# Computed Binding Effects of Nanobody Edits at a Helical Site on a VAC14 Homolog

## Sequences and site

The target was a protein VAC14 homolog from Mesangiospermae, possibly one domain of it; VAC14 is known as a scaffold for the enzymes that make and turn over the lipid PI(3,5)P2.

Target sequence: MADALSVIPAAVLRNLSDKLYEKRKNAALEVEGIVKQLAAAGDHDKITAVIKLLTTEFTYSPQSNHRKGGLIGLAAATVGLTTEAAQHLEVSFCI

The binder was a 113-residue nanobody, numbered here sequentially along the chain.

Starting binder sequence: QVQLVESGGGLVQPGRSLRLSCAASGYTVSEYSHAWYRQAPGKQRELVASIYRRGSTAYADSVKGRFTISRDNGKNTVYLQMNSLKPEDTAVYYCNVDDLDYWGQGTQVTVSS

Computed backbone of the complex, before any changes:
């Protein structure tokens, strides 16, 4: 069972929907780091759970600050995945 | 118009349980995210638990496994079940509804021998 809430601190999730952009941005950077660690560990179930949480509770929320946080949170998650994807792409070109 | 009333606090011995209630009026609890915060004397207010619109929950590390946030949409009420209470849990506990930025007056929880 994958549980995004076990890998993202509650305070980080609370800040992701804060009215202040600076707090939302800093929370998204924390999400980026967490997803990078999950990607390096190959924990795809937890990555999937993080994406599902961000989409369902944030991006598709009727609440404006949740939507803003979800969009930058998903962008940050994509950045966190990029290092692992780049390594796989680089290996493929060498083969 | 929006009102949050916390209740259920009290004095209890370590290891015991309490359930806090946050009765909401003026809005529908299931449409918003809610959180419990606490503030101990001389300390800053800290997040304890959150519940989101679709039911996802999150907890501070210090209470994970011991506290459970929940809600009863029929009673328009949010709860905090606090098990295995420790002296460190002594604080005033506040209920908050996220995007409306409303707070209750707080309920005192004291854990002492």
């Amino acid at each position: 069972m994958a549980d995004a809430l076990s890998v993202i601190p509650a305070a980080v999730l609370r800040n992701l929907s804060d009215k202040l952009y600076e707090k939302r941005k800093n929370a998204a950077l924390e999400v980026e780091g967490i997803v990078k660690q999950l990607a390096a560990a190959g924990d795809h179930d937890k990555i999937t759970a993080v994406i599902k949480l961000l989409t369902t509770e944030f991006t598709y929320s009727p609440q404006s600050n949740h939507r803003k946080g979800g969009l930058i949170g998903l962008a940050a998650a994509t950045v966190g995945l990029t290092t692992e994807a780049a390594q796989h792409l680089e290996v493929s070109f060498c083969i | 118009q929006v009102q949050l009333v916390e209740s259920g606090g009290g004095l209890v011995q370590p290891g015991r349980s309490l359930r806090l209630s946050c009765a909401a009026s003026g809005y529908t609890v299931s449409e918003y995210s809610h959180a419990w915060y606490r503030q101990a004397p001389g300390k800053q207010r800290e997040l304890v638990a959150s519940i989101y619109r679709r039911g996802s929950t999150a907890y501070a590390d210090s209470v994970k496994g011991r506290f459970t946030i929940s809600r009863d949409n029929g009673k328009n009420t949010v709860y905090l079940q606090m098990n295995s209470l420790k002296p460190e849990d002594t604080a005033v506990y506040y209920c908050n509804v996220d995007d409306l930025d409303y707070w209750g007056q707080g309920t005192q929880v004291t854990v002492s021998s």

All structures and binding outcomes reported here were computed, not measured in an experiment.

In the starting model, the nanobody met helical target residues Ala10, Ala11, Arg14, Ser17, Thr56, Glu57, Phe58 and His66, and loop residues Pro62 and Gln63. Binder CDR2 lay mainly along Thr56, Glu57, Phe58 and Pro62. CDR3 reached Arg14, Ser17, Gln63 and His66, while Tyr32 in CDR1 packed on Gln63. The site thus offered a positive charge at Arg14, a negative one at Glu57, and nonpolar surface between them.

Each trial was compared with the baseline, the best design so far. Edits were carried forward only when the prediction ranked the new design higher.

## Trial 1: Y52N and D99L

Applied to the baseline, Y52N with D99L strongly disfavored binding in the prediction, so neither edit was kept. Binder Tyr52, in CDR2, had packed on target Glu57 and Phe58. Binder Asp99, in CDR3, had packed on Gln63 and hydrogen-bonded to His66. The model gave no reliable placement for either replacement. Asparagine offers less surface than tyrosine, and leucine cannot hydrogen-bond through its side chain, which may have contributed; the two effects were not separated.

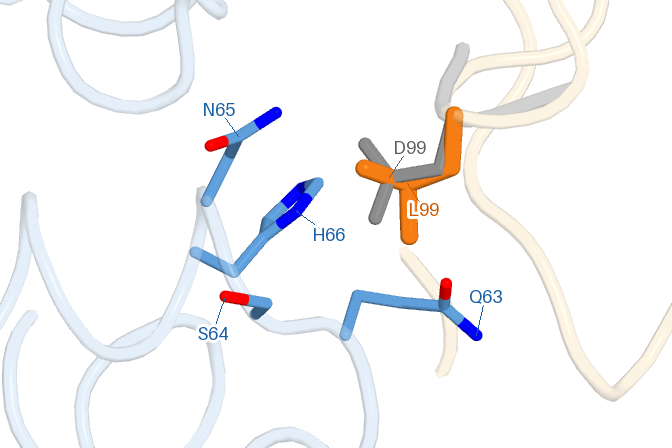
Close-up of D99L laid onto the earlier design's pose, with the old side chain in gray, the new one in orange and target residues Gln63, Ser64, Asn65 and His66 in blue. Throughout, dashed lines are the polar contacts of just the one model drawn; some don't hold up in repeat predictions, and the text doesn't count them.

## Trial 2: L100D

According to the prediction, the L100D variant bound the target worse than the baseline, which stayed unchanged. Leu100 sits in binder CDR3 and had no steady contact with the target. The position of Asp100 could not be read with confidence either. The contacts therefore do not explain the result, although exchanging a nonpolar side chain for a charged one may have disturbed the loop itself.

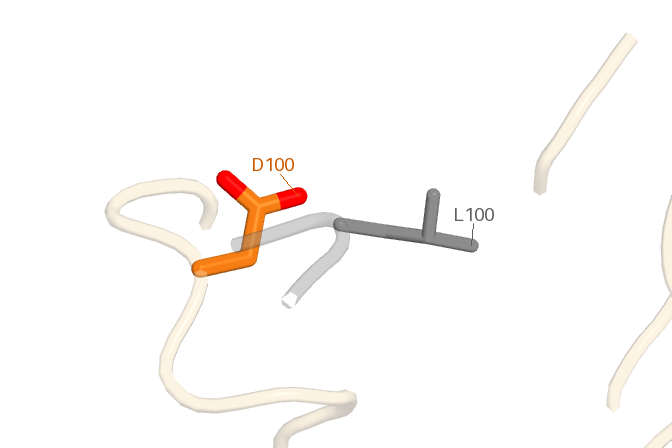
Close-up of L100D laid onto the earlier design's pose, with no target residue close enough to be drawn.

## Trial 3: Y52A and R53W

The pair Y52A and R53W amounted to a large downgrade in predicted binding, and the baseline was retained. In binder CDR2, Tyr52 had packed on target Glu57 and Phe58, and its neighbor Arg53 on Pro62. Neither new side chain was placed dependably. Alanine removes most of tyrosine's surface, a plausible source of loss, but the trial cannot show how tryptophan at position 53 would fare alone.

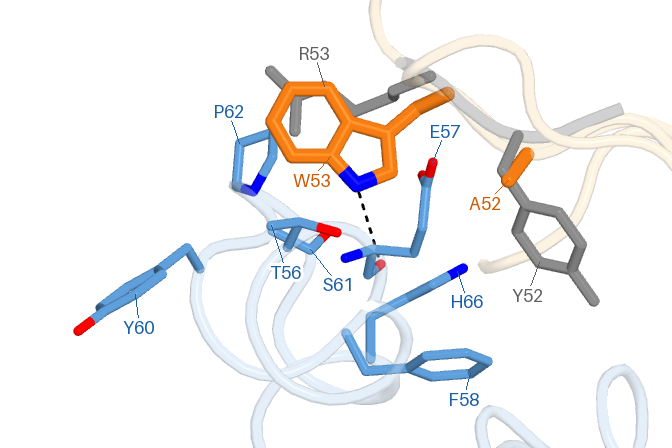
Close-up of R53W and Y52A, with target residues Thr56, Glu57, Phe58, Tyr60, Ser61, Pro62 and His66.

## Trial 4: R53F and D98N

Applied to the baseline, R53F with D98N favored binding in the prediction, and both edits were carried forward. In binder CDR2, Arg53 had packed only on target Pro62. Phe53 packed on Glu57, Tyr60, Ser61 and Pro62, and its backbone hydrogen-bonded to Glu57.

In CDR3, Asp98 had formed a salt bridge with Arg14 and hydrogen bonds to Ser17 and His66. Asn98 lost the charge but hydrogen-bonded to Arg14, Ser17 and His66, while binder Ser33 gained a hydrogen bond to His66. The broad aromatic surface of Phe53 probably suited this patch, though the contribution of each edit remained unresolved.

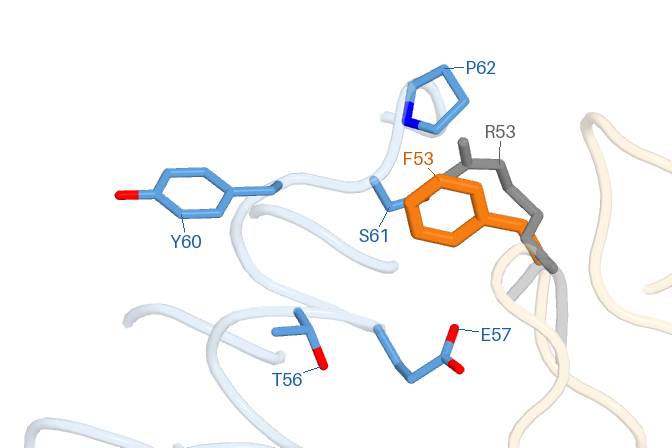
Close-up of R53F, with target residues Thr56, Glu57, Tyr60, Ser61 and Pro62.

## Trial 5: S33W and Y59G

According to the prediction, the variant with S33W and Y59G bound the target far worse than the baseline, and both edits were dropped. Binder Ser33, in CDR1, had hydrogen-bonded to target His66; Tyr59, in CDR2, had made only marginal contact with Ala10. Neither replacement had a trustworthy modelled position. Tryptophan is much bulkier than serine and may not have fitted beside His66, but the effect of Y59G was not isolated.

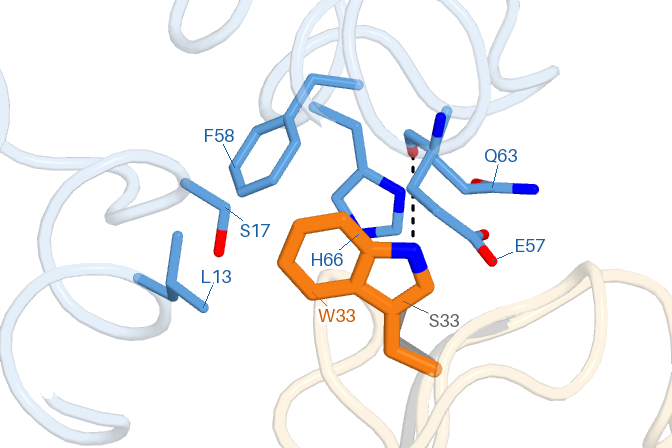
Close-up of S33W, with target residues Leu13, Ser17, Glu57, Phe58, Gln63 and His66.

## Trial 6: N96E

The single edit N96E was an upgrade in predicted binding and joined the baseline. In the preceding model, binder Asn96, in CDR3, had no steady target contact. Glu96 formed a salt bridge with target Arg14. The natural inference is that a negative side chain suited this positively charged part of the site.

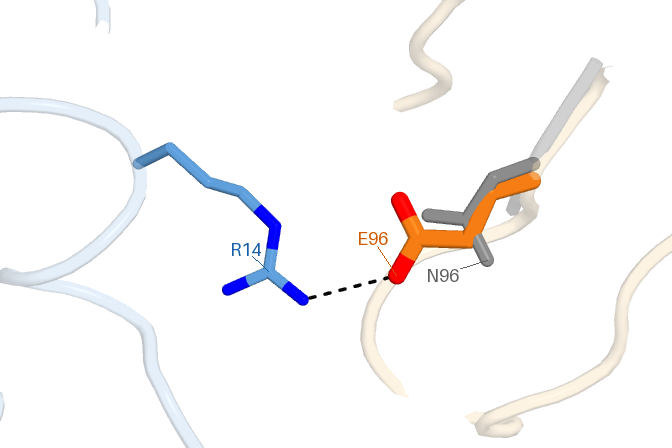
Close-up of N96E, with target residue Arg14.

## Trial 7: D99T

Applied to the baseline, D99T strongly disfavored binding in the prediction and was not retained. Binder Asp99, in CDR3, had packed on target Gln63 and hydrogen-bonded to His66. Thr99 was not placed with confidence, so its contacts could not be compared. Threonine is still polar but lacks aspartate's negative charge, whose loss may have mattered in this context.

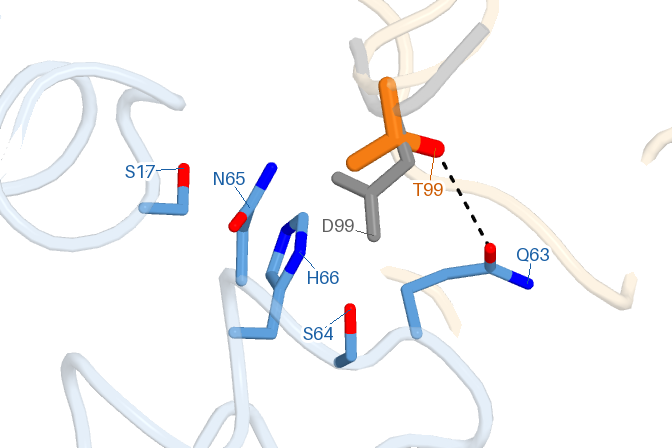
Close-up of D99T, with target residues Ser17, Gln63, Ser64, Asn65 and His66.

## Trial 8: Y32H and R54P

According to the prediction, the variant carrying Y32H and R54P bound the target far worse than the baseline, which remained in use. Binder Tyr32, in CDR1, had packed on target Gln63. Arg54, in CDR2, had packed on Thr56 and Glu57 and hydrogen-bonded to Glu57 through its backbone. The model left both new residues unresolved. Proline cannot donate a backbone hydrogen bond and restricts the chain, which may have unsettled CDR2; the part played by Y32H is unknown.

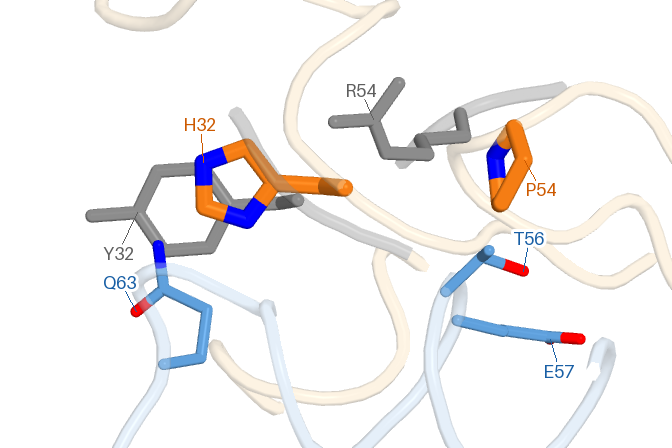
Close-up of R54P and Y32H, with target residues Thr56, Glu57 and Gln63.

## Trial 9: T57Y

T57Y was a roughly neutral edit for predicted binding, and the baseline was left as it was. Binder Thr57, in CDR2, had only grazed target Leu5, and Tyr57 did no more. Elsewhere, binder Leu47 gained packing on Ala11 while Tyr52 lost packing on His66. The larger aromatic side chain evidently found little additional surface here, consistent with the small change in outcome.

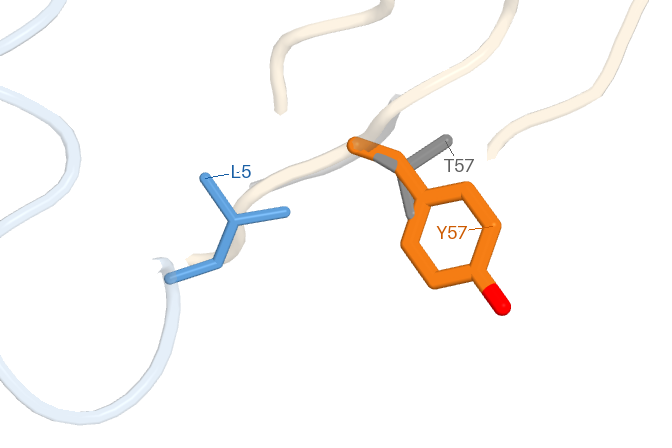
Close-up of T57Y, with target residue Leu5.

## Trial 10: Y52E

Applied to the baseline, Y52E strongly disfavored binding in the prediction and was rejected. Binder Tyr52, in CDR2, had packed on target Glu57, Phe58 and His66. Glu52 still packed on Glu57 and Phe58 and hydrogen-bonded to His66. Binder Leu47 gained packing on Ala11, but Asn98 lost its hydrogen bond to His66. Placing a negative side chain against negatively charged Glu57 probably carried a penalty that the retained contacts did not offset.

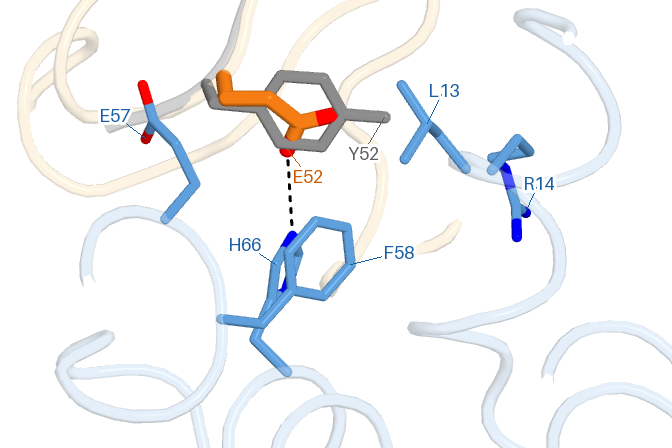
Close-up of Y52E, with target residues Leu13, Arg14, Glu57, Phe58 and His66.

## Trial 11: Y32N and Y52F

According to the prediction, the variant with Y32N and Y52F bound the target worse than the baseline, and neither edit advanced. In binder CDR1, Tyr32 had packed on target Gln63, whereas Asn32 hydrogen-bonded to it. In CDR2, Phe52 kept Tyr52's packing on Glu57 and Phe58 and added Leu13, but lost His66. The Arg54 side chain also gained a hydrogen bond to the backbone of Thr56. Phenylalanine lacks tyrosine's polar hydroxyl, a possible handicap, but the contacts do not settle which edit was responsible.

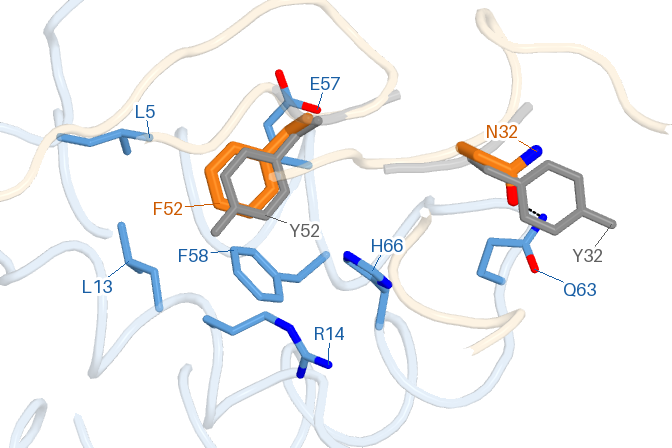
Close-up of Y52F and Y32N, with target residues Leu5, Leu13, Arg14, Glu57, Phe58, Gln63 and His66.

## Trial 12: H34N, S56Y and D99T

The combination H34N, S56Y and D99T was an upgrade in predicted binding, and all three edits entered the baseline. Position 34, in binder CDR1, lacked a steady target contact before and after. In CDR2, Ser56 had packed on target Glu57 and hydrogen-bonded to it through both side chain and backbone. Tyr56 kept the backbone bond, packed on Leu5, Leu13, Leu53 and Glu57, and used its side chain to hydrogen-bond to the backbones of Ala4 and Leu5.

In CDR3, Thr99 lost Asp99's contacts with Gln63 and His66, making only slight contact with Ser17, Asn65 and His66. Binder Asp101 gained packing on Lys19, while Arg54 lost packing on Thr56 and Asn98 its hydrogen bond to His66. Tyrosine's larger, partly nonpolar surface plausibly suited the leucines. D99T had fared far worse alone, so its acceptance here depended on context.

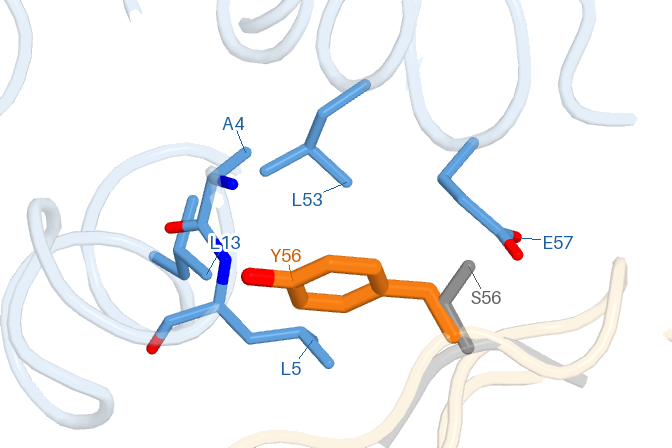
Close-up of S56Y, with target residues Ala4, Leu5, Leu13, Leu53 and Glu57.

## Trial 13: Y52F and F53V

Applied to the baseline, Y52F with F53V strongly disfavored binding in the prediction, and the baseline stood. In binder CDR2, Tyr52 had packed on target Leu13, Glu57, Phe58 and His66, with a side-chain hydrogen bond to the backbone of Arg14. Phe53 had covered Glu57, Tyr60, Ser61 and Pro62.

The modelled nanobody moved to a different pose: Phe52 packed on Val7, Ile34 and Leu38, and Val53 on Pro9. Losing the tyrosine hydroxyl and an aromatic ring may have weakened the original arrangement, but the edits were not tested separately.

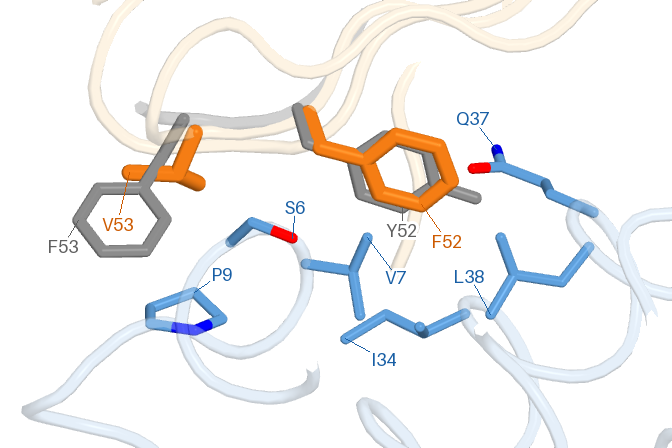
Close-up of Y52F and F53V, with the old binder laid onto the new pose and target residues Ser6, Val7, Pro9, Ile34, Gln37 and Leu38.

## Trial 14: E31D and G55S

According to the prediction, the variant with E31D and G55S bound the target far worse than the baseline, so both edits were discarded. Asp31, in binder CDR1, kept Glu31's backbone hydrogen bond to target Gln63. Ser55, in CDR2, likewise kept Gly55's backbone hydrogen bond to Glu57. The one recorded loss was binder Asp101's packing on Lys19. These contacts do not adequately explain so large a decline.

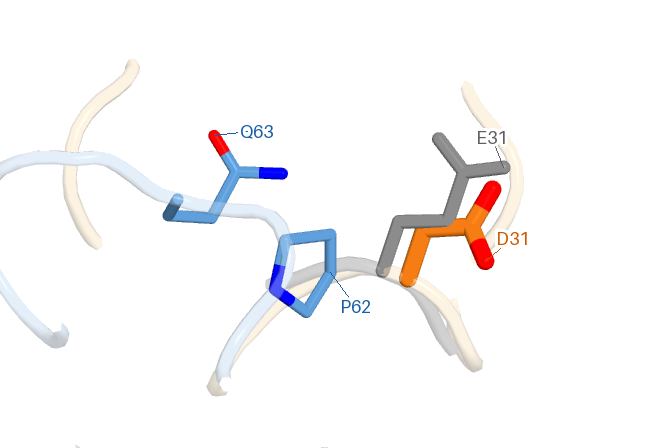
Close-up of E31D, with target residues Pro62 and Gln63.

## Trial 15: F53H and R54K

The pair F53H and R54K was a large downgrade in predicted binding and was not adopted. In binder CDR2, Phe53 had packed on target Glu57, Tyr60, Ser61 and Pro62, and Arg54 on Glu57; both also hydrogen-bonded to Glu57 through their backbones. The replacements had no dependable placement. Histidine is smaller and more polar than phenylalanine, which may have suited this patch less well, although R54K could also have contributed.

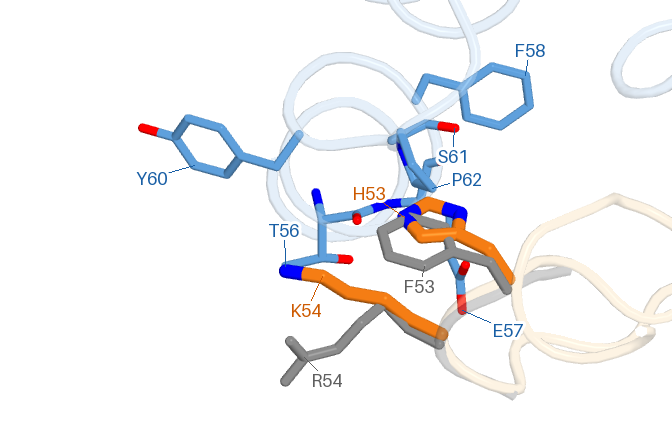
Close-up of F53H and R54K laid onto the earlier design's pose, with target residues Thr56, Glu57, Phe58, Tyr60, Ser61 and Pro62.

## Trial 16: S33L and Y56S

Applied to the baseline, S33L with Y56S strongly disfavored binding in the prediction, and neither was carried forward. In binder CDR1, Leu33 packed on target Arg14 but lost Ser33's hydrogen bond to His66. In CDR2, Ser56 lost Tyr56's packing on the three leucines and its bonds to the backbones of Ala4 and Leu5, keeping only contacts with Glu57.

Binder Arg54 regained packing on Thr56, while Tyr52 lost packing on His66 and Asn98 its hydrogen bond to Arg14. The reduced nonpolar surface at position 56 was a plausible cause, though not an isolated one.

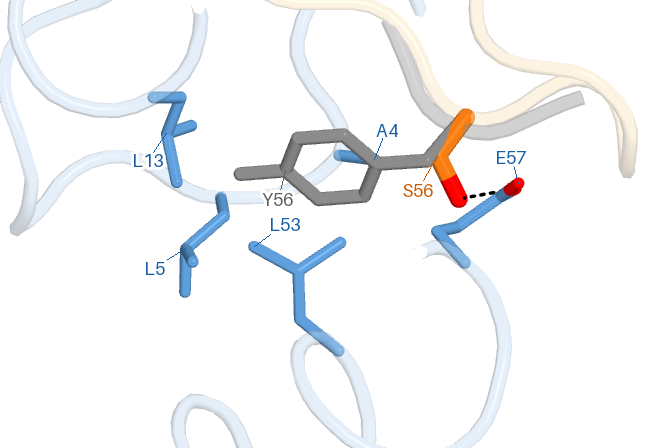
Close-up of Y56S, with target residues Ala4, Leu5, Leu13, Leu53 and Glu57.

## Trial 17: Y52P, Y56V and D101S

According to the prediction, the variant with Y52P, Y56V and D101S bound the target far worse than the baseline, which was left intact. Binder Tyr52 and Tyr56, both in CDR2, had covered target Leu5, Leu13, Leu53, Glu57, Phe58 and His66 between them. Asp101, in CDR3, had formed salt bridges with Arg14 and Lys19. No replacement was positioned reliably. The edits removed two aromatic rings and a negative charge, any of which may have mattered.

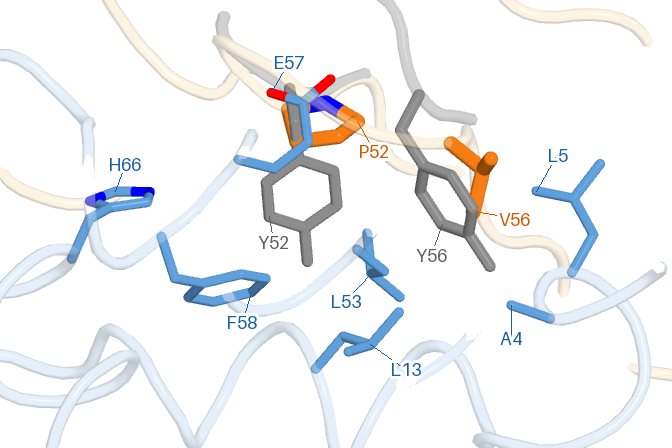
Close-up of Y56V and Y52P laid onto the earlier design's pose, with target residues Ala4, Leu5, Leu13, Leu53, Glu57, Phe58 and His66.

## Trial 18: Y32S and T57K

The pair Y32S and T57K was an upgrade in predicted binding, and both edits were accepted. In binder CDR1, Tyr32 had packed on target Gln63, which Ser32 scarcely touched. Lys57, in CDR2, had no steady target contact. The gains lay at unchanged Ser33, which hydrogen-bonded to Arg14 through backbone and side chain and packed on His66.

Binder Tyr37 lost its hydrogen bond to Arg14, and Asn98 lost its contacts with that residue. The smaller Ser32 may have allowed CDR1 to settle differently, but the separate effects of the edits are unknown.

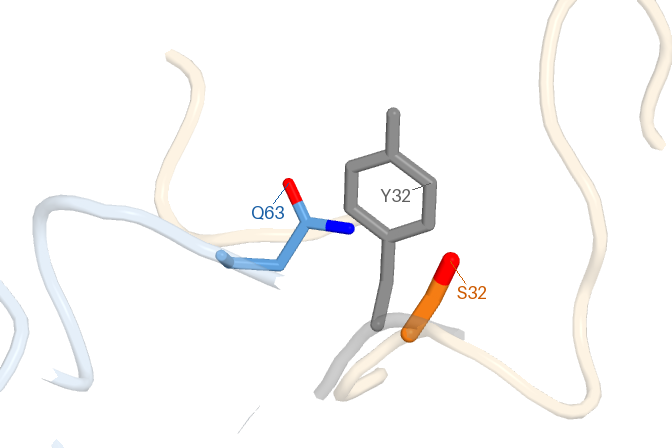
Close-up of Y32S, with target residue Gln63.

## Final design

The last accepted variant was the overall best, with predicted binding far better than that of the starting design. It combined Y32S, H34N, R53F, S56Y, T57K, N96E, D98N and D99T.

Final binder sequence: QVQLVESGGGLVQPGRSLRLSCAASGYTVSESSNAWYRQAPGKQRELVASIYFRGYKAYADSVKGRFTISRDNGKNTVYLQMNSLKPEDTAVYYCEVNTLDYWGQGTQVTVSS

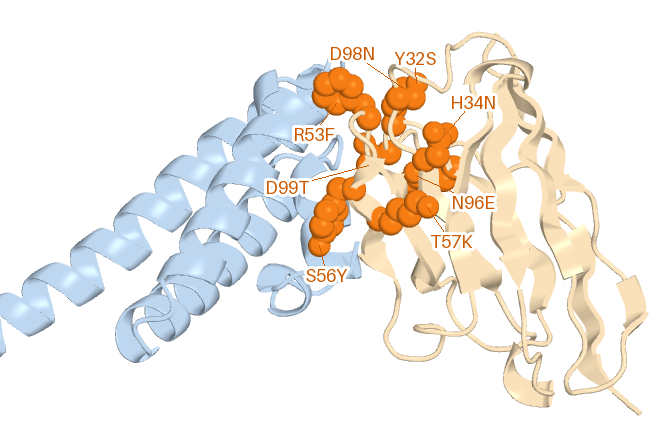
The whole final complex, with the target in pale blue, the binder in pale orange and the side chains that differ from the start as orange spheres.

## What this target wants from a binder

The predictions favored an aromatic CDR2 surface. Tyrosine at binder position 52 served Glu57, Phe58 and His66; no substitution there improved the design, and the single edit to glutamate was strongly disfavored. Phenylalanine at 53 suited Glu57, Tyr60, Ser61 and Pro62, while tyrosine at 56 suited Leu5, Leu13 and Leu53. Support for both is strong but indirect, because every trial at those positions included other edits.

The predictions also favored negative charge facing the target's basic residues. Glu96 paired with Arg14, the clearest single-edit gain, and Asp101 paired with Lys19 in the final model. More acid was not always better: D98N was accepted alongside R53F, and glutamate at 52 faced Glu57 unfavorably.

At position 33, small, polar serine fitted near Arg14 and His66; both larger, less polar replacements appeared in disfavored combinations. Arg54 and Gly55 supplied backbone hydrogen bonds to Glu57 and are best left alone, though their edits were never isolated. Position 57 offered little direct contact, and position 32 accepted serine only in a paired trial. Threonine at 99 is best treated as context-dependent: it was disfavored alone, yet accepted with H34N and S56Y.